The target was tRNA (cytidine(56)-2'-O)-methyltransferase from Methanobrevibacter smithii.

Target sequence: MMNVNVLRLDHRIGRDTRITTHVCLTSRAFGASKIYLSGEEDHKLMENVRDTADRWGGNFEIEYAKNYMGVINKWKDNGGKVVHLTMYGSQAHEIVSEVQKSSADILIVVGGAKVPGKVYKSADWNVSVTTQPHSEVSSLAVFQHLLMDGKEFDLEFENPVFEVIPTAHGKNVNIHDENR

Starting nanobody (VHH) binder, numbered sequentially along the chain: EVQLVESGGGVVQPGGSLRLSCAASGFTIGLYLMYWYRQAAGIERELIASILRSGSTYYVDSVKGRFTISRDNSENTMYLQMNSLRAEDTGLYYCAKSNGLVPTSSGIDDDDSDVWGQGTLVTVSS

Backbone model:
Amino acid sequence: MMNVNVLRLDHRIGRDTRITTHVCLTSRAFGASKIYLSGEEDHKLMENVRDTADRWGGNFEIEYAKNYMGVINKWKDNGGKVVHLTMYGSQAHEIVSEVQKSSADILIVVGGAKVPGKVYKSADWNVSVTTQPHSEVSSLAVFQHLLMDGKEFDLEFENPVFEVIPTAHGKNVNIHDENR
Amino acid sequence: EVQLVESGGGVVQPGGSLRLSCAASGFTIGLYLMYWYRQAAGIERELIASILRSGSTYYVDSVKGRFTISRDNSENTMYLQMNSLRAEDTGLYYCAKSNGLVPTSSGIDDDDSDVWGQGTLVTVSS
């Protein structure tokens, strides 16, 4: 299974707190092992995401990276490949098999309002999830699902405090007192 | 009733040390993300340190290496050890308990209903 990390560009404290939180948690839920945040360094957001990962299990990591090109360059230097999610890119459905066949570890870059041309040039693929405007959260979720081929639904999150038990009618949450 | 009570503030010379305490009641302190914030006059509160349920700690750059957050679960108390104090460290220091990111039927709601103490004043002056 390829290793997937995410890089979120241009986070702004306050303005983007809710959307970036959802990017982090979507990244985790859909199989990424780590997210890098660039832009403003939002300590409260990062600690809340770490607390959630701690309570819901697994080993998801979050790191602030002032130098976003440094993250990209290091990833490529280590043999990884870069997918930039942008509405202007090649269609995800048409390109995802090529990404999977690379057998490389993947860094998914999701941008802010204005993404510099050097990000477009450095990406191995620039990929769109439909041609219509929507959200970096929905782009990320759909692309991760396509990339993981649905196997993210089988992921196990180690040592959770909270575990949802799928139930047709109602809410069923197992609380693991041994991990409290 | 969930309550947090800070103590240990006071007047200290630059270069000095203080130890702040945050006594918790109504919940088990070791089960929650806990914070220290400070507020200088005329400025918004800023997060300066935190400790996760797992025991992992975080510090902002301005205090890293000088301040140490810790807790004693048997005393249900969190601490902030402040060394090498500077004039810019002057302010009200608050401890806070995170209510965390709250699951909803459609995902997560970031609830800002964290529980706060009343604050303890630290004055660093010659």

All structures and effects described here were computed rather than measured, and real binding may differ.

## Variant 1: L31G

Benchmarked against the starting design, which served as the first reference, the L31G variant ranked lower for predicted binding. In CDR1, L31 had rested against target R180 while its backbone hydrogen-bonded to target R55. Glycine kept the backbone bond but had no side chain to offer R180. The lost packing may explain the decline, although contacts also shifted in CDR2 and CDR3. Leucine was retained.

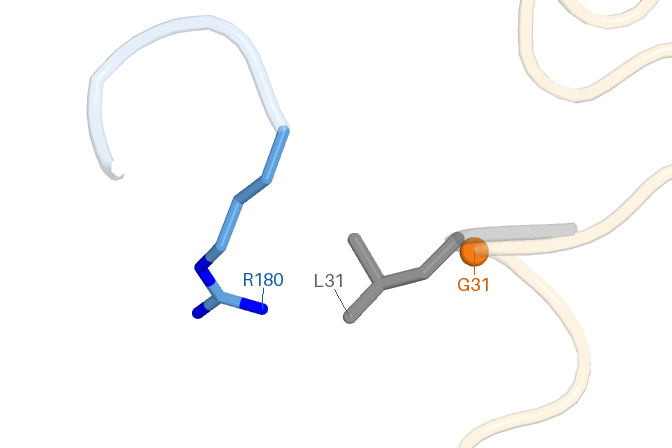
The L31G replacement beside target R180, with the old side chain in gray, the new residue in orange and the target in blue. Here and below, any dashes link polar atoms that lie close in one sampled model; some don't hold up in repeat predictions, and the text doesn't count them.

## Variant 2: S50R

Modelled binding to the target was severely impaired by S50R. The small CDR2 serine had formed a hydrogen bond with target E47. Arginine could in principle pair with that glutamate, but the variant could not be placed reliably on the target. The long side chain may have lacked room, and the reference stayed unchanged.

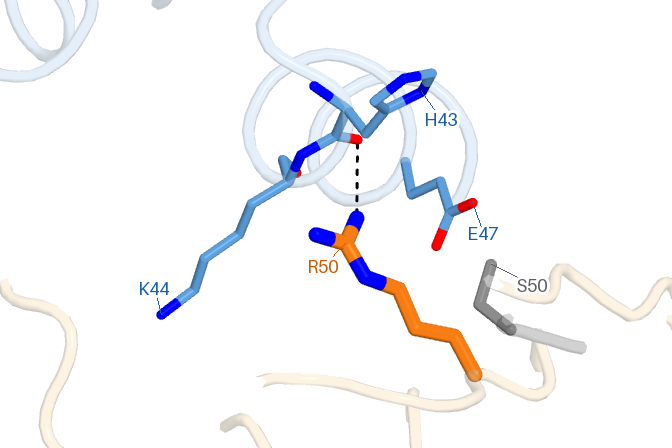
The S50R replacement with target H43, K44 and E47.

## Variant 3: Y35H

The prediction for Y35H was that binding would become slightly stronger. Y35 in CDR1 had hydrogen-bonded to target N48, whereas the smaller histidine only grazed target E47. Elsewhere, binder D111 gained a salt bridge to target R18, binder S50 traded its hydrogen bond with E47 for packing, and binder L47 left target H43. These exchanges gave no clear reason for the small gain. The variant became the reference.

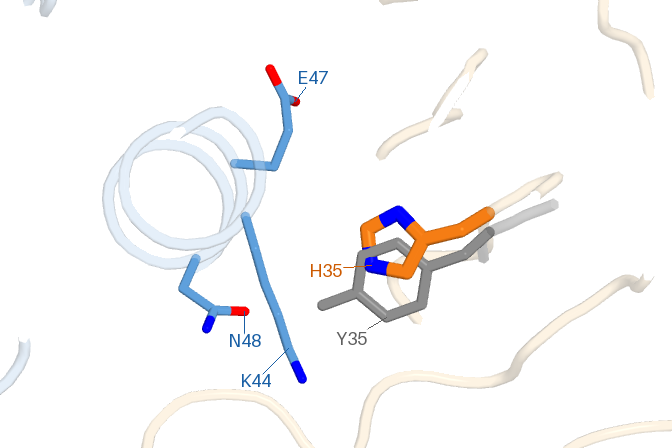
The Y35H replacement with target K44, E47 and N48.

## Variant 4: P103W

Set against the new reference, the P103W variant ranked far lower for predicted binding. P103 in CDR3 had lain against target W56, a favorable kind of contact between a proline ring and an aromatic face. With tryptophan, no dependable model of the complex emerged. Excess bulk was a plausible cause, and proline was kept.

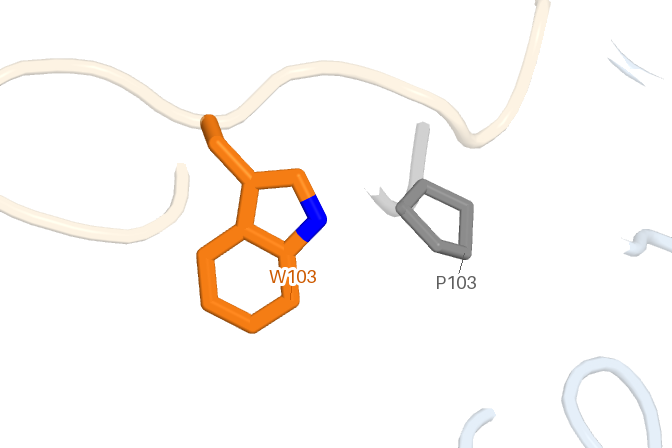
The P103W replacement, with the old binder laid onto the new pose and no target residue near enough to draw.

## Variant 5: Y58R

Computed binding to the target was greatly improved by Y58R. In the reference, this CDR2 tyrosine had packed only against target E47. Arginine lay along both E47 and target R50, while binder L101 gained contact with target L25 and binder D111 lost its salt bridge to target R18. The wider packing and a positive charge near E47 probably outweighed repulsion from R50, although no salt bridge to E47 appeared in this model. Y58R was carried forward with Y35H.

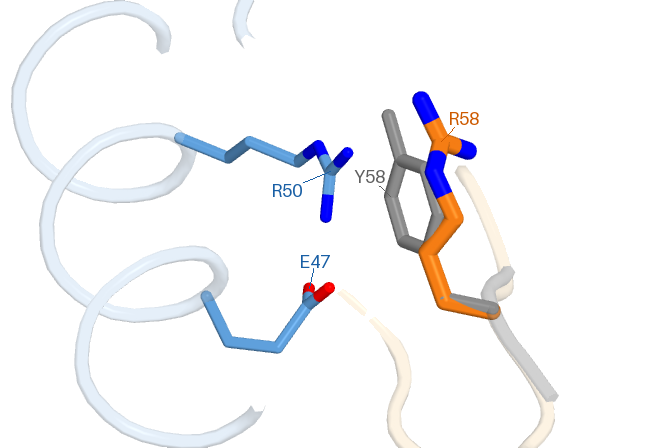
The Y58R replacement with target E47 and R50.

## Variant 6: I108L

By this prediction, I108L would leave binding about the same. I108 in CDR3 had touched target L25, and leucine kept that contact while also reaching target T52 and W56. Salt bridges appeared elsewhere, but CDR2 lost contacts with target D51, D54 and V161. Either aliphatic side chain seemed to suit this largely nonpolar patch, and the longer reach brought no net benefit. The reference kept isoleucine.

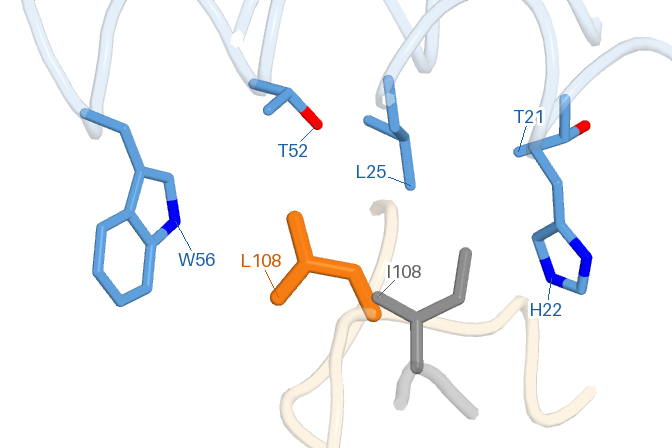
The I108L replacement with target T21, H22, L25, T52 and W56.

## Variant 7: S98D

Compared with the reference, the S98D variant ranked far lower for modelled binding. S98 in CDR3 had only brushed target N48. Aspartate hydrogen-bonded to it and formed a salt bridge with target K44, so its own contacts did not explain the fall. Elsewhere, binder L47, S54 and L101 lost contacts with target K44, D54 and L25, respectively. Those losses, or the cost of stripping water from a carboxylate, may have dominated. Serine stayed.

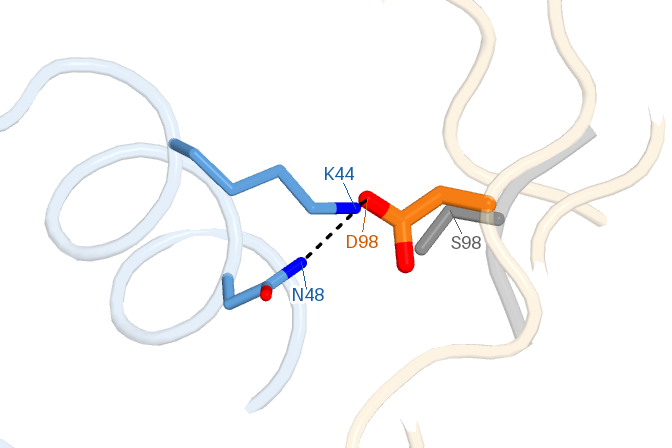
The S98D replacement with target K44 and N48.

## Variant 8: S50R

Predicted binding was again severely impaired by S50R, now made in the presence of H35 and R58. Binder S50 had been packed against target E47, and arginine once more left the bound arrangement uncertain. The same result in both backgrounds suggested that space at this position was limited. The replacement was discarded.

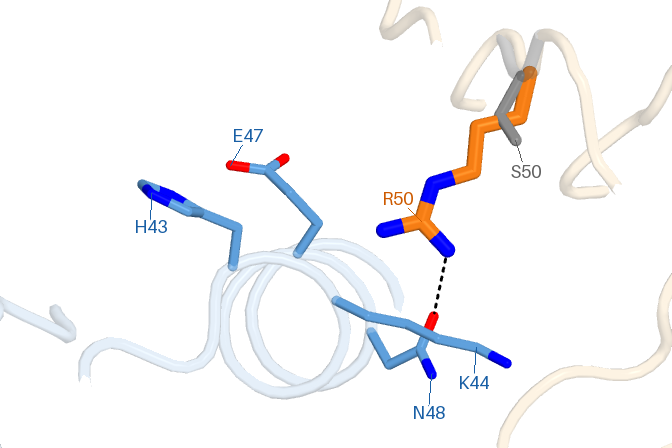
The S50R replacement with target H43, K44, E47 and N48, the old binder laid onto the new pose.

## Variant 9: L101Q

The model indicated that L101Q would make binding much weaker. L101 in CDR3 had nestled among target T21, L25 and N48. Glutamine stayed against N48 and hydrogen-bonded to target T52, but lost T21 and L25, and some CDR2 contacts also lapsed. A polar amide was apparently a poor substitute for leucine's hydrophobic tip, even with a bonding partner at hand. Leucine remained.

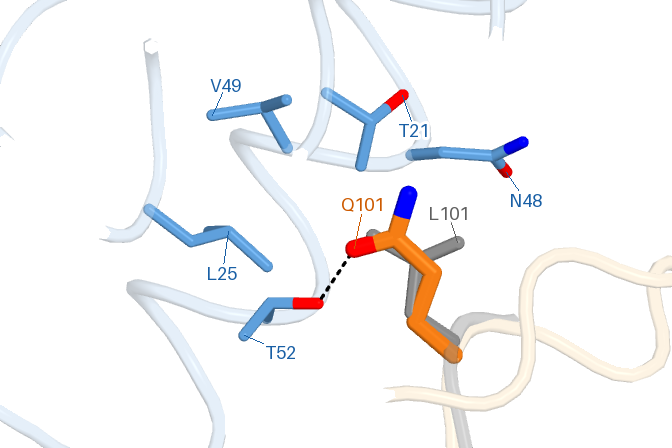
The L101Q replacement with target T21, L25, N48, V49 and T52.

## Variant 10: P103W

Benchmarked against the reference that now carried R58, the P103W variant again ranked far lower for predicted binding. The proline had still been resting on target W56, and tryptophan again yielded no trustworthy placement from which to read contacts. The change in CDR2 had evidently not made this CDR3 site more accommodating, so the reference stood.

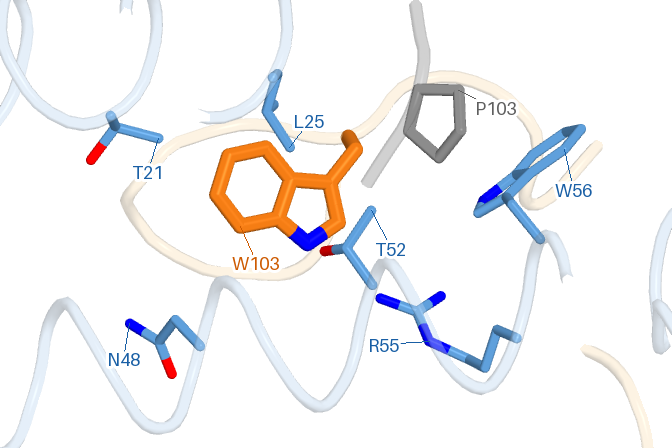
The P103W replacement with target T21, L25, N48, T52, R55 and W56.

## Variant 11: S54H

Computed binding to the target was impaired under S54H. Binder S54 in CDR2 had hydrogen-bonded to target D54 through both its backbone and its hydroxyl. Histidine made only glancing contact with that aspartate, and nearby binder L52 came away from target R50 and D51. The ring probably could not reproduce the close approach that serine allowed, and it was not adopted.

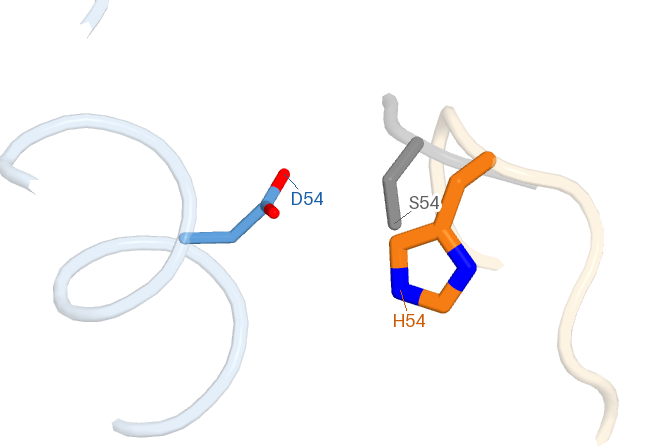
The S54H replacement with target D54.

## Variant 12: R53S

On this prediction, R53S would make binding much weaker. R53 in CDR2 had formed a salt bridge with target D54, hydrogen-bonded to the backbones of target D54 and N179, and leaned on target V161. Serine bonded to target D51 instead, and the backbone bond from binder L31 to target R55 disappeared. A short, neutral side chain presumably lacked the charge and reach to join these separate parts of the target. Arginine was retained.

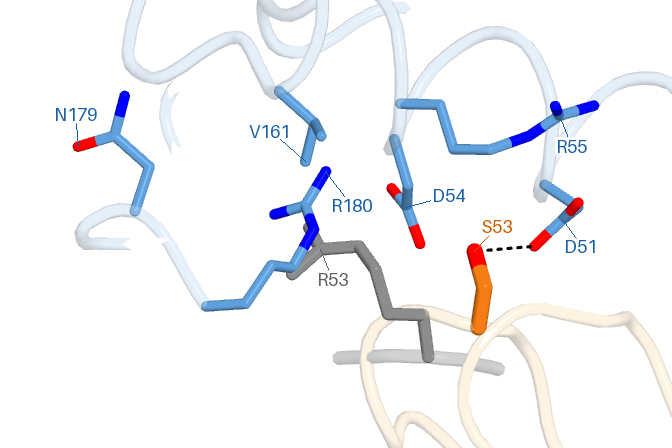
The R53S replacement with target D51, D54, R55, V161, N179 and R180.

## Variant 13: L52S

Set beside the reference, the L52S variant ranked about equally for predicted binding. L52 in CDR2 had packed against target R50 and D51, whereas serine made no lasting contact. Among other shifts, binder Y37 gained a hydrogen bond to target K44 and binder R58 a salt bridge to target E47. Either leucine had contributed little on this charged surface or the gains offset its removal. The reference was unchanged.

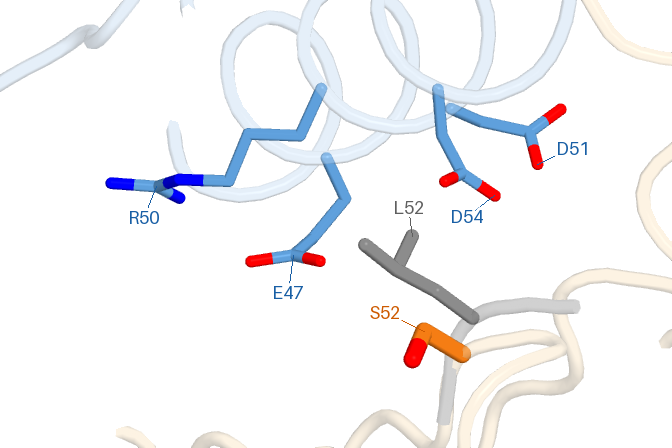
The L52S replacement with target E47, R50, D51 and D54.

## Variant 14: R58E

Modelled binding was impaired by the charge reversal R58E. Like arginine, glutamate packed along target E47 and R50, but it formed a salt bridge with R50 and brought a negative charge close to E47. The site therefore seemed to favor complementing E47 over complementing R50. Losses elsewhere, including the contact of binder P103 with target W56, may also have counted. Arginine stayed.

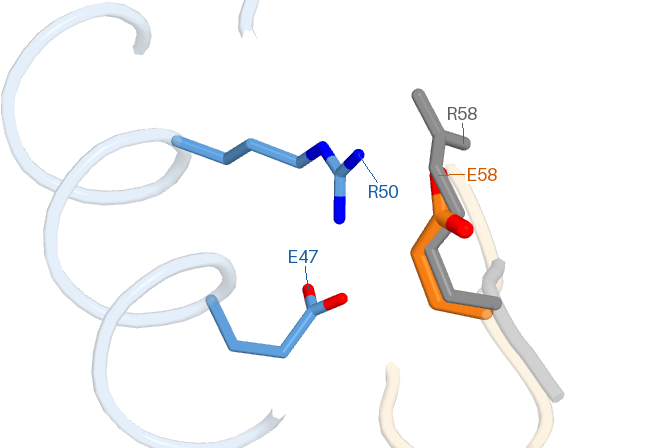
The R58E replacement with target E47 and R50.

## Variant 15: L52Q

The prediction for L52Q was that binding would become stronger. Glutamine preserved leucine's packing against target R50 and D51 and added hydrogen bonds to the side chain and backbone of target E47. Binder R58 gained a salt bridge to E47, although binder S54 lost its hydrogen bonds to target D54. That salt bridge had also appeared with L52S without net benefit, so glutamine's combination of length and polarity was the likelier explanation. This variant became the reference.

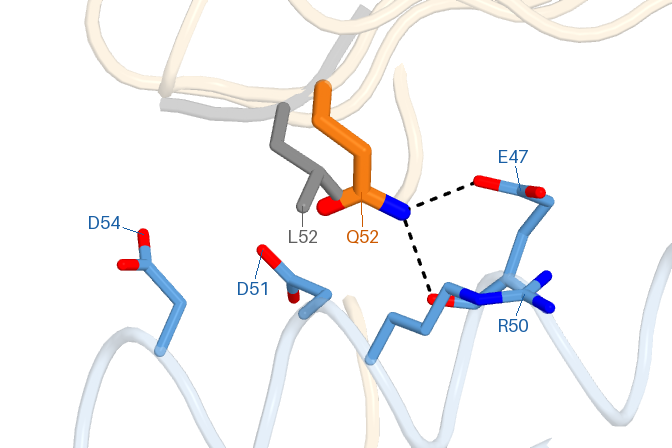
The L52Q replacement with target E47, R50, D51 and D54.

## Variant 16: P103L

Against the updated reference, the P103L variant ranked about equally for computed binding. Leucine lay against target W56 as proline had. Binder D109 and D110 gained contacts with target R18, while binder L101 lost target T21. Proline's rigid ring thus appeared dispensable, which supported size as the difficulty with tryptophan. With no gain from the exchange, proline was kept.

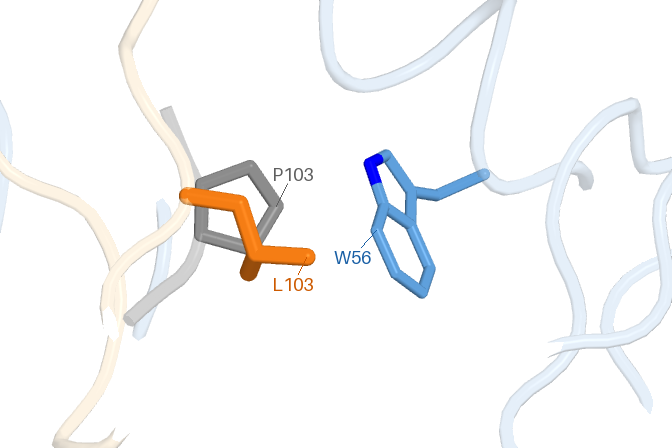
The P103L replacement with target W56.

## Variant 17: R58Y

Predicted binding was greatly impaired by the reversion R58Y. Tyrosine hydrogen-bonded to target H43 and packed against it and target E47, but gave up arginine's salt bridge to E47 and its contact with target R50. The result mirrored variant 5 and suggested that arginine's charge and reach still mattered with binder Q52 present. The reversion was discarded.

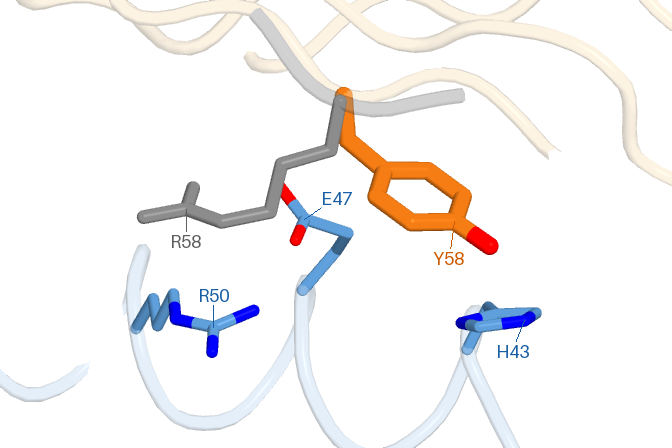
The R58Y replacement with target H43, E47 and R50.

## What the predictions favored

The best design overall was variant 15, which carried Y35H, L52Q and Y58R. It ranked far above the starting design for predicted binding, and its interface was modelled with confidence.

Final sequence: EVQLVESGGGVVQPGGSLRLSCAASGFTIGLYLMHWYRQAAGIERELIASIQRSGSTRYVDSVKGRFTISRDNSENTMYLQMNSLRAEDTGLYYCAKSNGLVPTSSGIDDDDSDVWGQGTLVTVSS

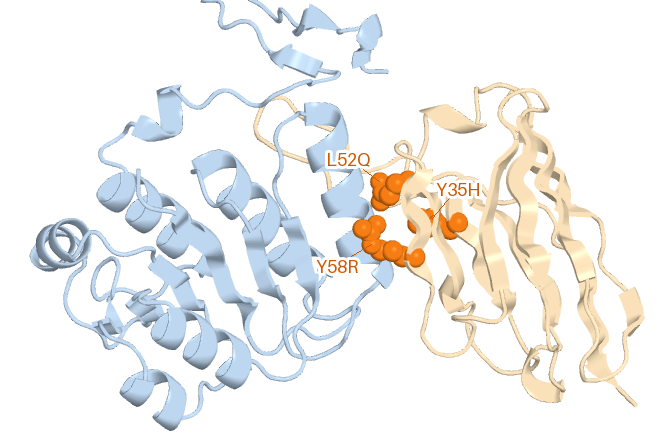
The final complex, with the target in pale blue, the binder in pale orange and the side chains changed by Y35H, L52Q and Y58R as orange spheres.

Along the charged target helix bearing E47, R50, D51 and D54, the predictions favored long, polar CDR2 side chains that could both pack and bond: arginine at binder positions 53 and 58, and glutamine at 52. Serine was preferred to the larger residues tried at 50 and 54. In CDR1, leucine was favored over glycine at 31, and histidine slightly over tyrosine at 35.

Against target T21, L25 and W56, the predictions favored moderately sized nonpolar residues in CDR3: leucine at 101, proline or leucine at 103, and isoleucine or leucine at 108. Binder D110 paired with target R18, and binder D112 and D114 with target K44, although these aspartates were never varied.

The changes to avoid in the binder, on these predictions, were arginine at 50, tryptophan at 103, aspartate at 98, glutamine at 101, serine at 53, and tyrosine or glutamate at 58. Several of these created a hydrogen bond or salt bridge and still ranked lower. A new polar contact was best supported when, as with Q52, it preserved the residue's packing and introduced no conflicting charge.